# Nanobody design against an Acidobacteriota WYL domain-containing protein

Target sequence: MVDAMELQSACDASLRFAIENKRLVCFLYNSKWRVAEPHDYGVKHGASRLLVYQVRGESSGIVRGWKLLDTAKIDQLAVLEATFRGTRGRPDQHHIHWDELFARVR

Starting nanobody, numbered sequentially along the chain: QVQLQESGGGLVEAGGSLRLSCLGSGLTLGKYVSGWFRQAPGKEREFVASIFGLDGRTNYADSVKGRFTISRDNAKNTVYLQMSSLKPEDTAVYYCAGLEDDLNFVWGQGTQVTVSS

Co-folded model of the target and the binder:
């Protein structure tokens, strides 16, 4: 119980709000500005992580697509007014195991 | 037509100061995030400073904290970077960037800053 709560991200409230309200987020990650859909937020492999679908900005690889981010490396998080449709495809198509799930988009 | 134009770069001695300006056209810089990046020869472009539109929250790369200040003038649709205590390591092309209403990031053409030792 306490260990999962200790692993919550510094931007915890903003991530939960964005996921619950299907809002896009803007942030800096590895010195690149990004705009993405936040989908799953929780603990995976002992660290707080965020599963996003990136839609705009930069990336070291392909810009548009799924990214699993370390929330400790998310900087300058802002919740945008723009929204998205919600989950992409079927839930079982992601095959992502979470040690503790804090929020998941519907 | 959406554009950002930087100005204010130049040659300055170490320890000196410069103020960069970024003028927006076709977008409102004060509405979303805008800021400054820089790229030195042979290196990847790196984040320098940002300012958020609604709350004015500012952020800085560790390498410039305490020496650089980002600010803006909404009436002029302009974002500034005040650079102080400049070092040769600050030599780079400085780019302004901002988020516009269609969620695209707009980039300026850059202004050269050269810090001599």
């Amino acid at each position: 119980m306490v260990d999962a709560m200790e692993l919550q991200s510094a931007c915890d409230a903003s991530l939960r709000f964005a996921i619950e309200n299907k809002r896009l987020v803007c942030f800096l990650y590895n010195s690149k500005w990004r705009v993405a859909e936040p989908h799953d937020y929780g603990v995976k492999h002992g660290a707080s992580r965020l599963l996003v679908y990136q839609v705009r900005g930069e990336s070291s690889g392909i810009v548009r697509g799924w990214k699993l981010l370390d929330t400790a490396k998310i900087d300058q998080l802002a919740v945008l007014e723009a929204t998205f449709r919600g989950t992409r495809g079927r839930p079982d198509q992601h095959h992502i195991h979470w040690d503790e799930l804090f929020a998941r988009v519907r | 037509q959406v554009q950002l134009q930087e100005s204010g770069g130049g040659l300055v001695e170490a320890g000196g100061s410069l103020r960069l300006s970024c003028l927006g056209s076709g977008l409102t810089l004060g509405k979303y995030v805008s800021g400054w990046f820089r790229q030195a020869p042979g290196k990847e472009r790196e984040f320098v400073a940002s300012i958020f539109g609604l709350d004015g929250r500012t952020n800085y790369a560790d390498s410039v904290k305490g020496r650089f200040t980002i600010s803006r003038d909404n009436a002029k649709n302009t974002v500034y970077l005040q650079m102080s205590s400049l070092k040769p390591e600050d030599t780079a092309v400085y780019y302004c960037a901002g988020l516009e209403d269609d969620l695209n990031f707009v980039w300026g053409q850059g202004t050269q800053v050269t810090v001599s030792s």

All structures and binding effects here come from modelling, and experiments could tell a different story.

## CDR2 and CDR3 against the target's loops and strands

The first trial makes the change F52N in the nanobody's CDR2, where Phe52 rests against target Gln76 and Ala78. This is predicted to destabilize the complex severely, so the starting design remains the incumbent. Asn52 only grazes Ala78, and the binder's framework loses a salt bridge to target Lys32 and a hydrogen bond to Ser31. New contacts from binder Leu54 and Asn59 do not compensate, probably because a small amide cannot cover the surface the ring did.

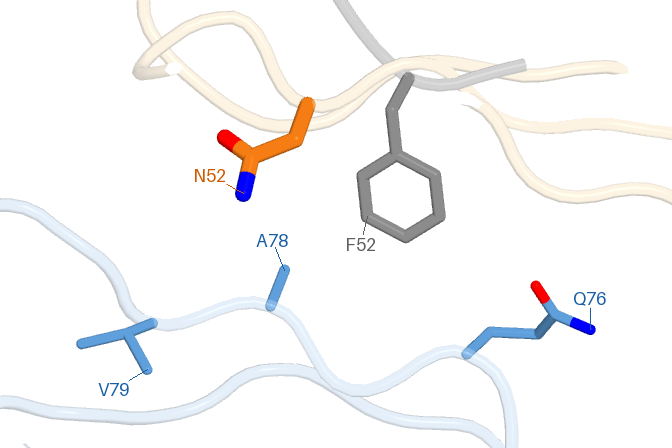
F52N beside target Gln76, Ala78 and Val79, with the old side chain in gray, the new one in orange and target residues in blue. These views use one predicted model apiece and draw its polar contacts as dashes; some don't hold up in repeat predictions, and the text doesn't count them.

Next comes F105Y in CDR3. Binder Phe105 lies against target Trp33, Arg34, Val35 and Gly57. The prediction is a strongly destabilized complex, with no reliable placement for the nanobody. Tyrosine adds only a hydroxyl, which suggests the site lacks either room or a polar partner for it.

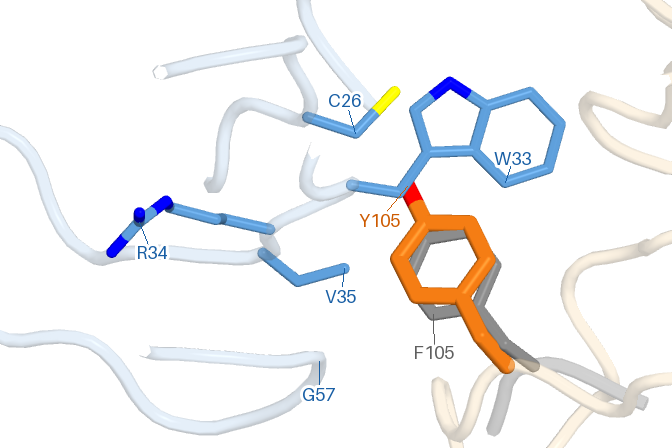
F105Y with target Cys26, Trp33, Arg34, Val35 and Gly57.

R57W replaces a CDR2 arginine that hydrogen-bonds to the backbone of target Leu77. It is predicted to destabilize the complex greatly, and the binding mode becomes uncertain. A rigid indole may be unable to reach the backbone as the long, flexible arginine does.

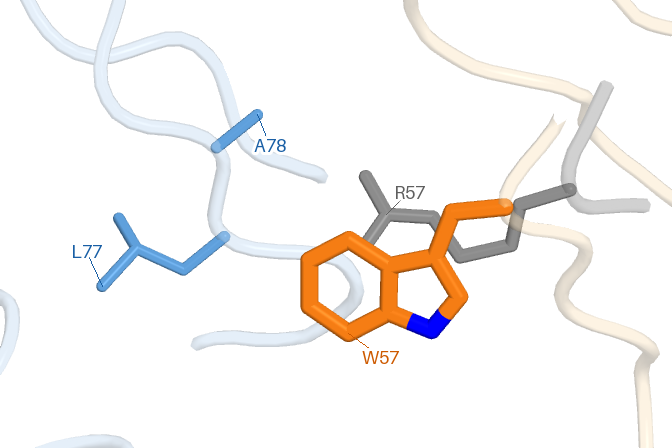
R57W near target Leu77 and Ala78.

Binder Asn59, also in CDR2, touches target Gln76, and this trial tests N59V. The modelled complex is much less stable. Val59 contacts both Asp75 and Gln76, and a few contacts form elsewhere, but the framework again gives up its bonds to target Lys32 and Ser31, along with the contact between binder Phe37 and target Leu28. Perhaps a side chain that branches so close to the backbone shifts how the nanobody sits.

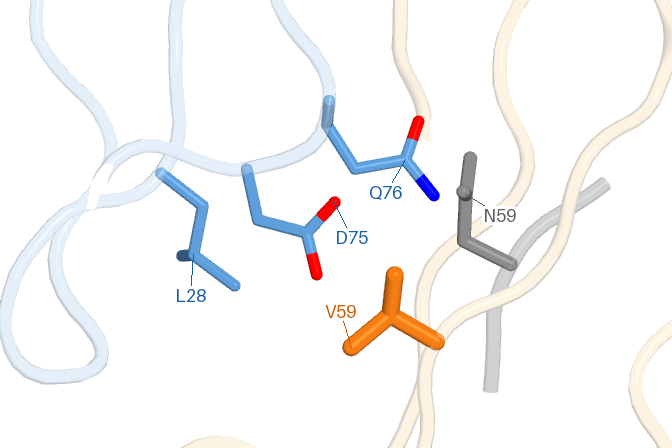
N59V with target Leu28, Asp75 and Gln76.

R57G and L103A go in together. Binder Arg57 supplies the hydrogen bond to target Leu77, while Leu103 in CDR3 brushes Leu24, Val35, Arg56, Leu80 and Ala82. The pair is predicted to be heavily destabilizing and leaves no dependable structure. Both changes remove side-chain material, and either could be responsible.

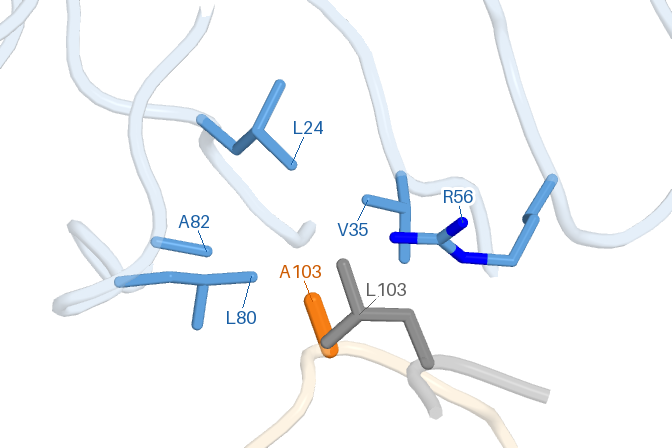
L103A among target Leu24, Val35, Arg56, Leu80 and Ala82.

Another trial combines F52Y, at the binder ring lying on target Gln76 and Ala78, with L103H, at the leucine lightly touching Leu24 and its neighbors. A large loss of stability is predicted, and the nanobody's position is unresolved. Each change brings polar atoms to a nonpolar side chain's place, which may be costly, though their effects cannot be separated.

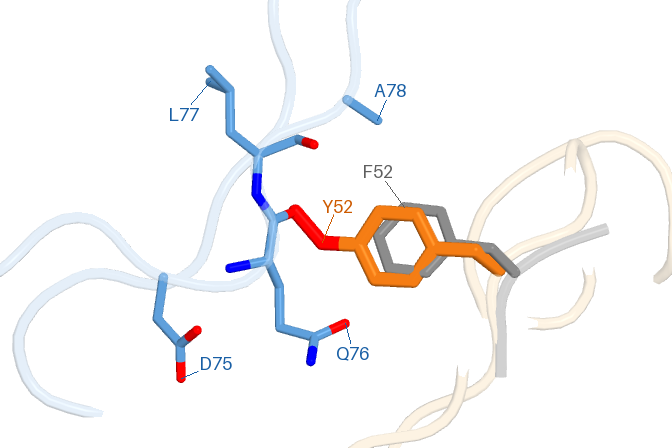
F52Y beside target Asp75, Gln76, Leu77 and Ala78.

F105S puts a small alcohol where the binder's ring meets target Trp33, Arg34, Val35 and Gly57. This is predicted to destabilize the complex sharply, with no trustworthy arrangement of the chains. Serine presumably leaves the site mostly empty. Taken with the tyrosine result, that points to a need for a closely fitting nonpolar group.

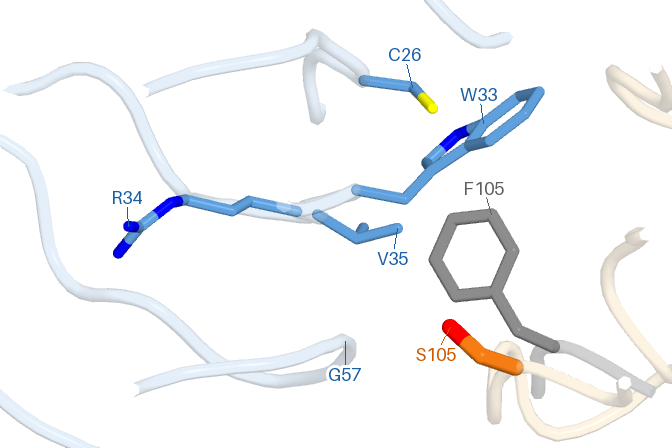
F105S with target Cys26, Trp33, Arg34, Val35 and Gly57.

With R57Y, a phenol replaces the binder arginine that reaches target Leu77's backbone. The complex is predicted to be far less stable, and its geometry is unclear. Tyrosine, like tryptophan, can donate a hydrogen bond, so arginine's flexibility or charge may matter more than the bond alone.

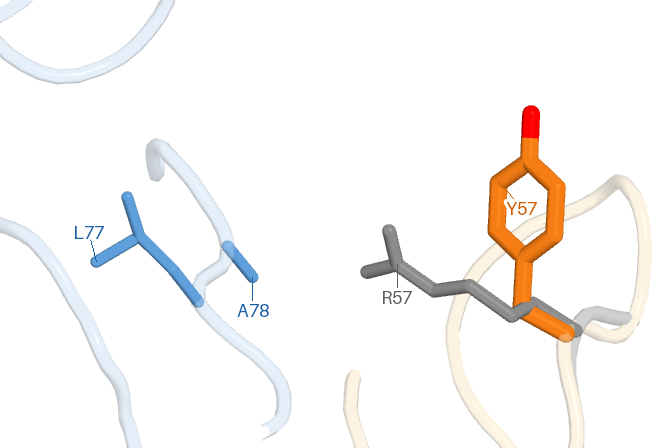
R57Y near target Leu77 and Ala78.

The following trial pairs S50V with F105W. Binder Ser50 in CDR2 hydrogen-bonds to target Gln76, and Phe105 covers the patch around Trp33 and Val35. Together they are predicted to destabilize the complex drastically, and no credible binding mode emerges. Valine cannot make the serine's bond and tryptophan may be too large, but neither is tested alone.

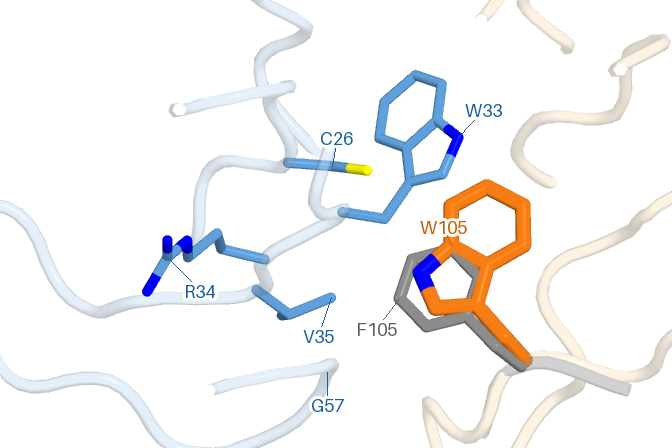
F105W against target Cys26, Trp33, Arg34, Val35 and Gly57.

## CDR1 and the surface around target Trp33

V33I lengthens a CDR1 side chain that rests on the target's Trp33. It is predicted to stabilize the complex, and this design becomes the incumbent. Binder Ile33 keeps the tryptophan contact and also reaches target Gln76. The extra carbon probably fills a small gap between them while preserving valine's branched, hydrophobic character.

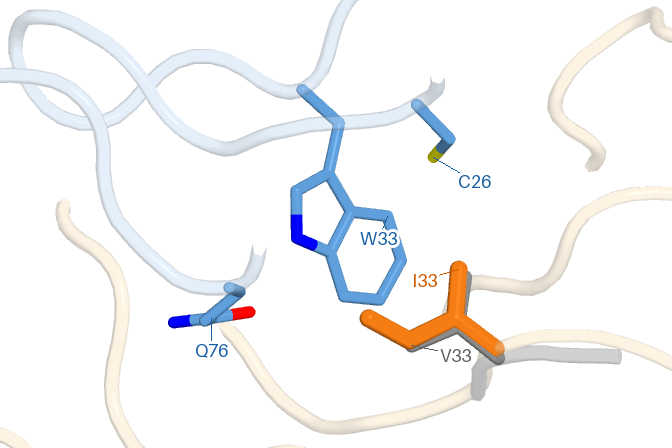
V33I with target Cys26, Trp33 and Gln76.

On that background come G35L and N59Y. Binder Gly35 in CDR1 only skims target Trp33, and Asn59 touches Gln76. The combination is predicted to be strongly destabilizing, with the nanobody no longer clearly placed. A leucine where there was no side chain could crowd the tryptophan, although the tyrosine may contribute too.

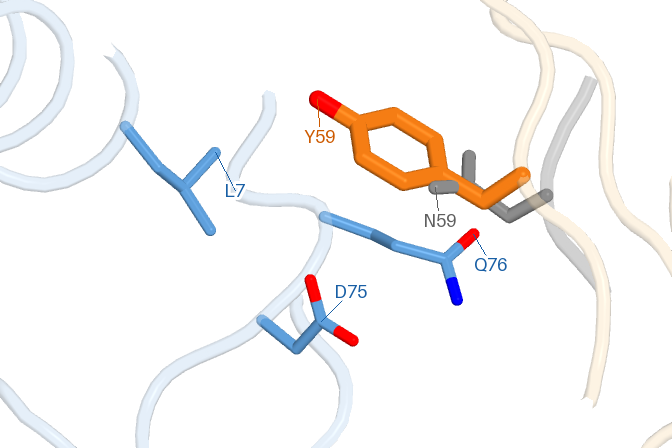
N59Y near target Leu7, Asp75 and Gln76.

Y32E and S34L change two CDR1 residues with marginal contacts, Tyr32 to target Leu80 and Ser34 to target Trp33. Predicted stability falls far below the incumbent's, and no convincing complex forms in the model. Such faint contacts do not explain the loss. One possibility is that these residues support the shape of the binder itself.

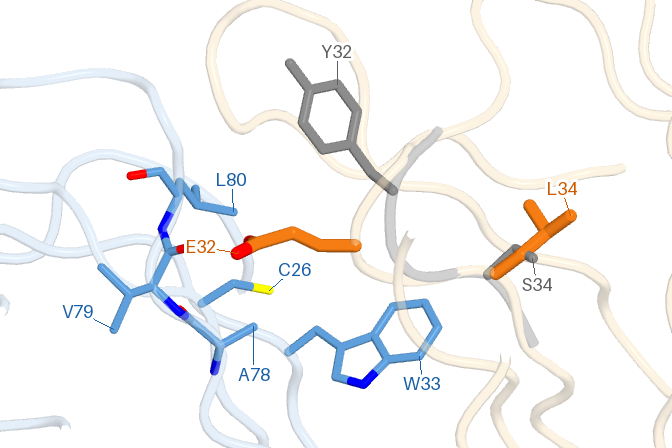
Y32E and S34L laid onto the earlier design's pose, with target Cys26, Trp33, Ala78, Val79 and Leu80.

## CDR3 and its neighbors around target Val35 and Arg56

Binder Asn104 in CDR3 hydrogen-bonds to target Arg56, and N104E places a negative charge there. The change is predicted to destabilize the complex substantially. Glu104 does form a salt bridge with Arg56, and binder Arg57 regains a bond to Leu77's backbone that the incumbent lacks. However, binder Glu44 loses its salt bridge to target Lys32, and binder Phe47 loses both its bond to Ser31 and its contact with Gln76. The longer side chain may make its ion pair at the expense of the overall fit.

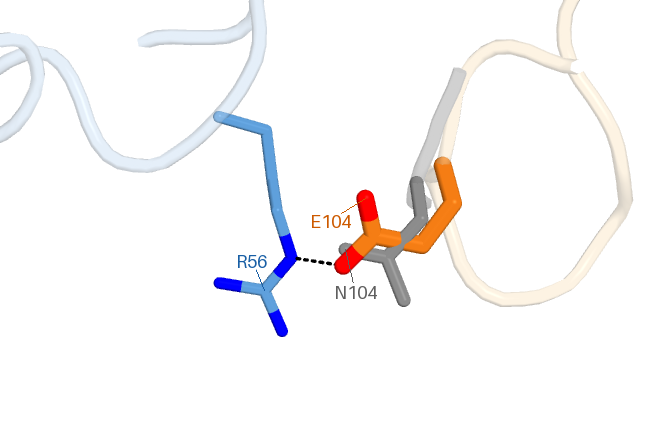
N104E beside target Arg56.

S34L and F105Y are now tried together. Binder Ser34 is at the fringe of target Trp33, while the incumbent's Phe105 contacts Cys26 as well as Trp33, Arg34, Val35 and Gly57. The predicted destabilization is large, and the structure is again uncertain. This agrees with the result for F105Y alone, so it says little about Leu34.

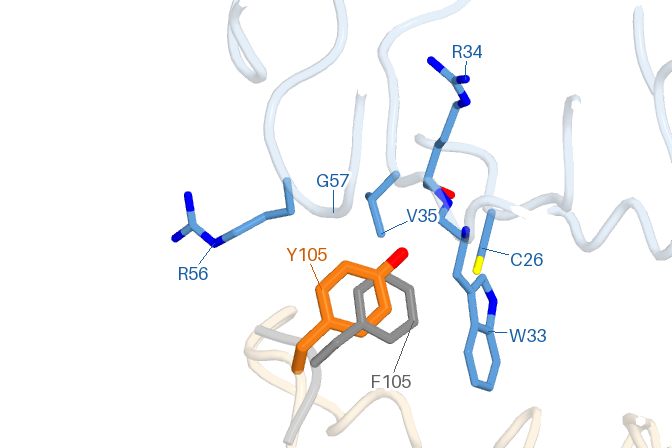
F105Y with target Cys26, Trp33, Arg34, Val35, Arg56 and Gly57.

N59F and L99K make up the next trial. Binder Asn59 touches target Gln76, and Leu99 in CDR3 lies against Val35 and Leu80. The pair is predicted to stabilize the complex and joins V33I in the new incumbent. Phe59 stays on Gln76, whereas Lys99 only brushes Cys26 and Val35. Binder Asp102 now contacts target Leu80, and Phe47 settles against Ser31 with a hydrogen bond between their backbones. A flat ring may cover Gln76 better than asparagine or valine, or the lysine may let CDR3 resettle. The credit cannot be assigned to either change alone.

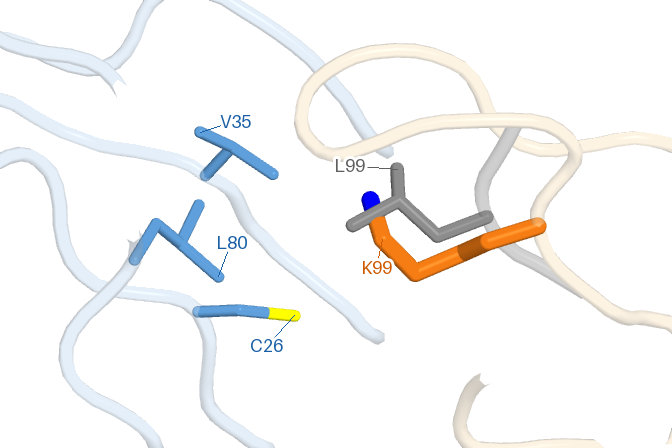
L99K with target Cys26, Val35 and Leu80.

In this incumbent, binder Leu103 sits against target Leu24, and L103V shortens it. That is predicted to destabilize the complex markedly, leaving the binding mode undefined. Valine is still hydrophobic, so the likely problem is its shorter reach or different branching.

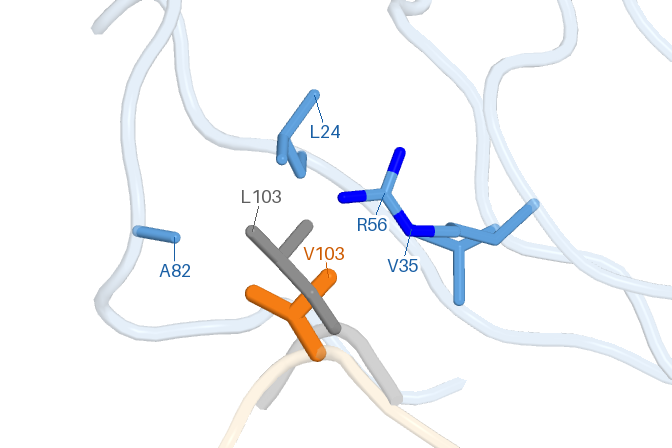
L103V laid onto the earlier design's pose, with target Leu24, Val35, Arg56 and Ala82.

L103P exchanges the same leucine, with its contact to target Leu24, for proline. The model predicts a greatly destabilized complex and cannot position the nanobody reliably. Proline has less reach and also restricts the backbone, which could distort CDR3. The alanine, histidine, valine and proline variants are all consistent with a preference for leucine's shape, though the first two carried other changes.

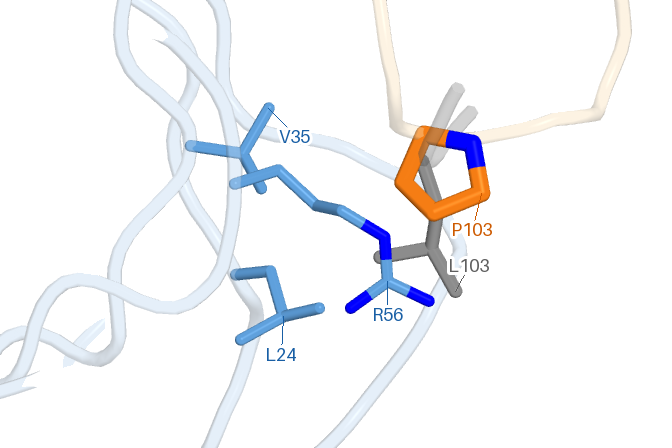
L103P laid onto the earlier design's pose, with target Leu24, Val35 and Arg56.

## The whole interface

The best design carries V33I, N59F and L99K. It is predicted to form a much more stable complex than the starting nanobody, and its interface is modelled with confidence.

Final sequence: QVQLQESGGGLVEAGGSLRLSCLGSGLTLGKYISGWFRQAPGKEREFVASIFGLDGRTFYADSVKGRFTISRDNAKNTVYLQMSSLKPEDTAVYYCAGKEDDLNFVWGQGTQVTVSS

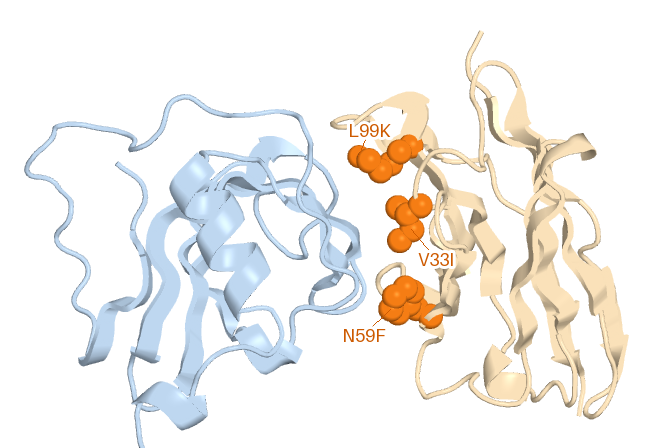
The final complex, with the target in pale blue, the binder in pale orange and the side chains that differ from the start as orange spheres.

The predictions favor close-fitting nonpolar cover for the target's strands. Binder Ile33, Phe37, Ala97 and Phe105 surround target Trp33, with Phe105 also reaching Cys26, Arg34, Val35, Arg56 and Gly57. Position 105 appears to need phenylalanine, as both tyrosine and serine are strongly disfavored. Leucine at 103 suits the neighboring target Leu24.

Target Gln76 is the other focus. The favored arrangement sets binder Ile33, Phe47, Phe52 and Phe59 against it, with a hydrogen bond from the small Ser50. Phe59 and Lys99 are supported only as a pair. Arginine is preferred over aromatics at binder position 57, although it makes no clear contact in the final model.

Polar contacts complete the modelled interface. Binder Asn104 bonds to target Arg56, and Asp102 to the backbone of Glu81 and Ala82. In the framework, Glu44 and Arg45 pair with target Lys32 and Glu58, and Phe47 bonds to Ser31 through the backbone. These framework residues were never varied, but the Lys32 and Ser31 bonds vanish in every disfavored variant that still gives a clear structure.

The predictions argue against shrinking binder positions 52, 103 or 105, placing valine at 59, or adding a salt bridge at 104 that costs contacts elsewhere. Leucine at 34 or 35 also looks risky, though that evidence comes only from combined changes.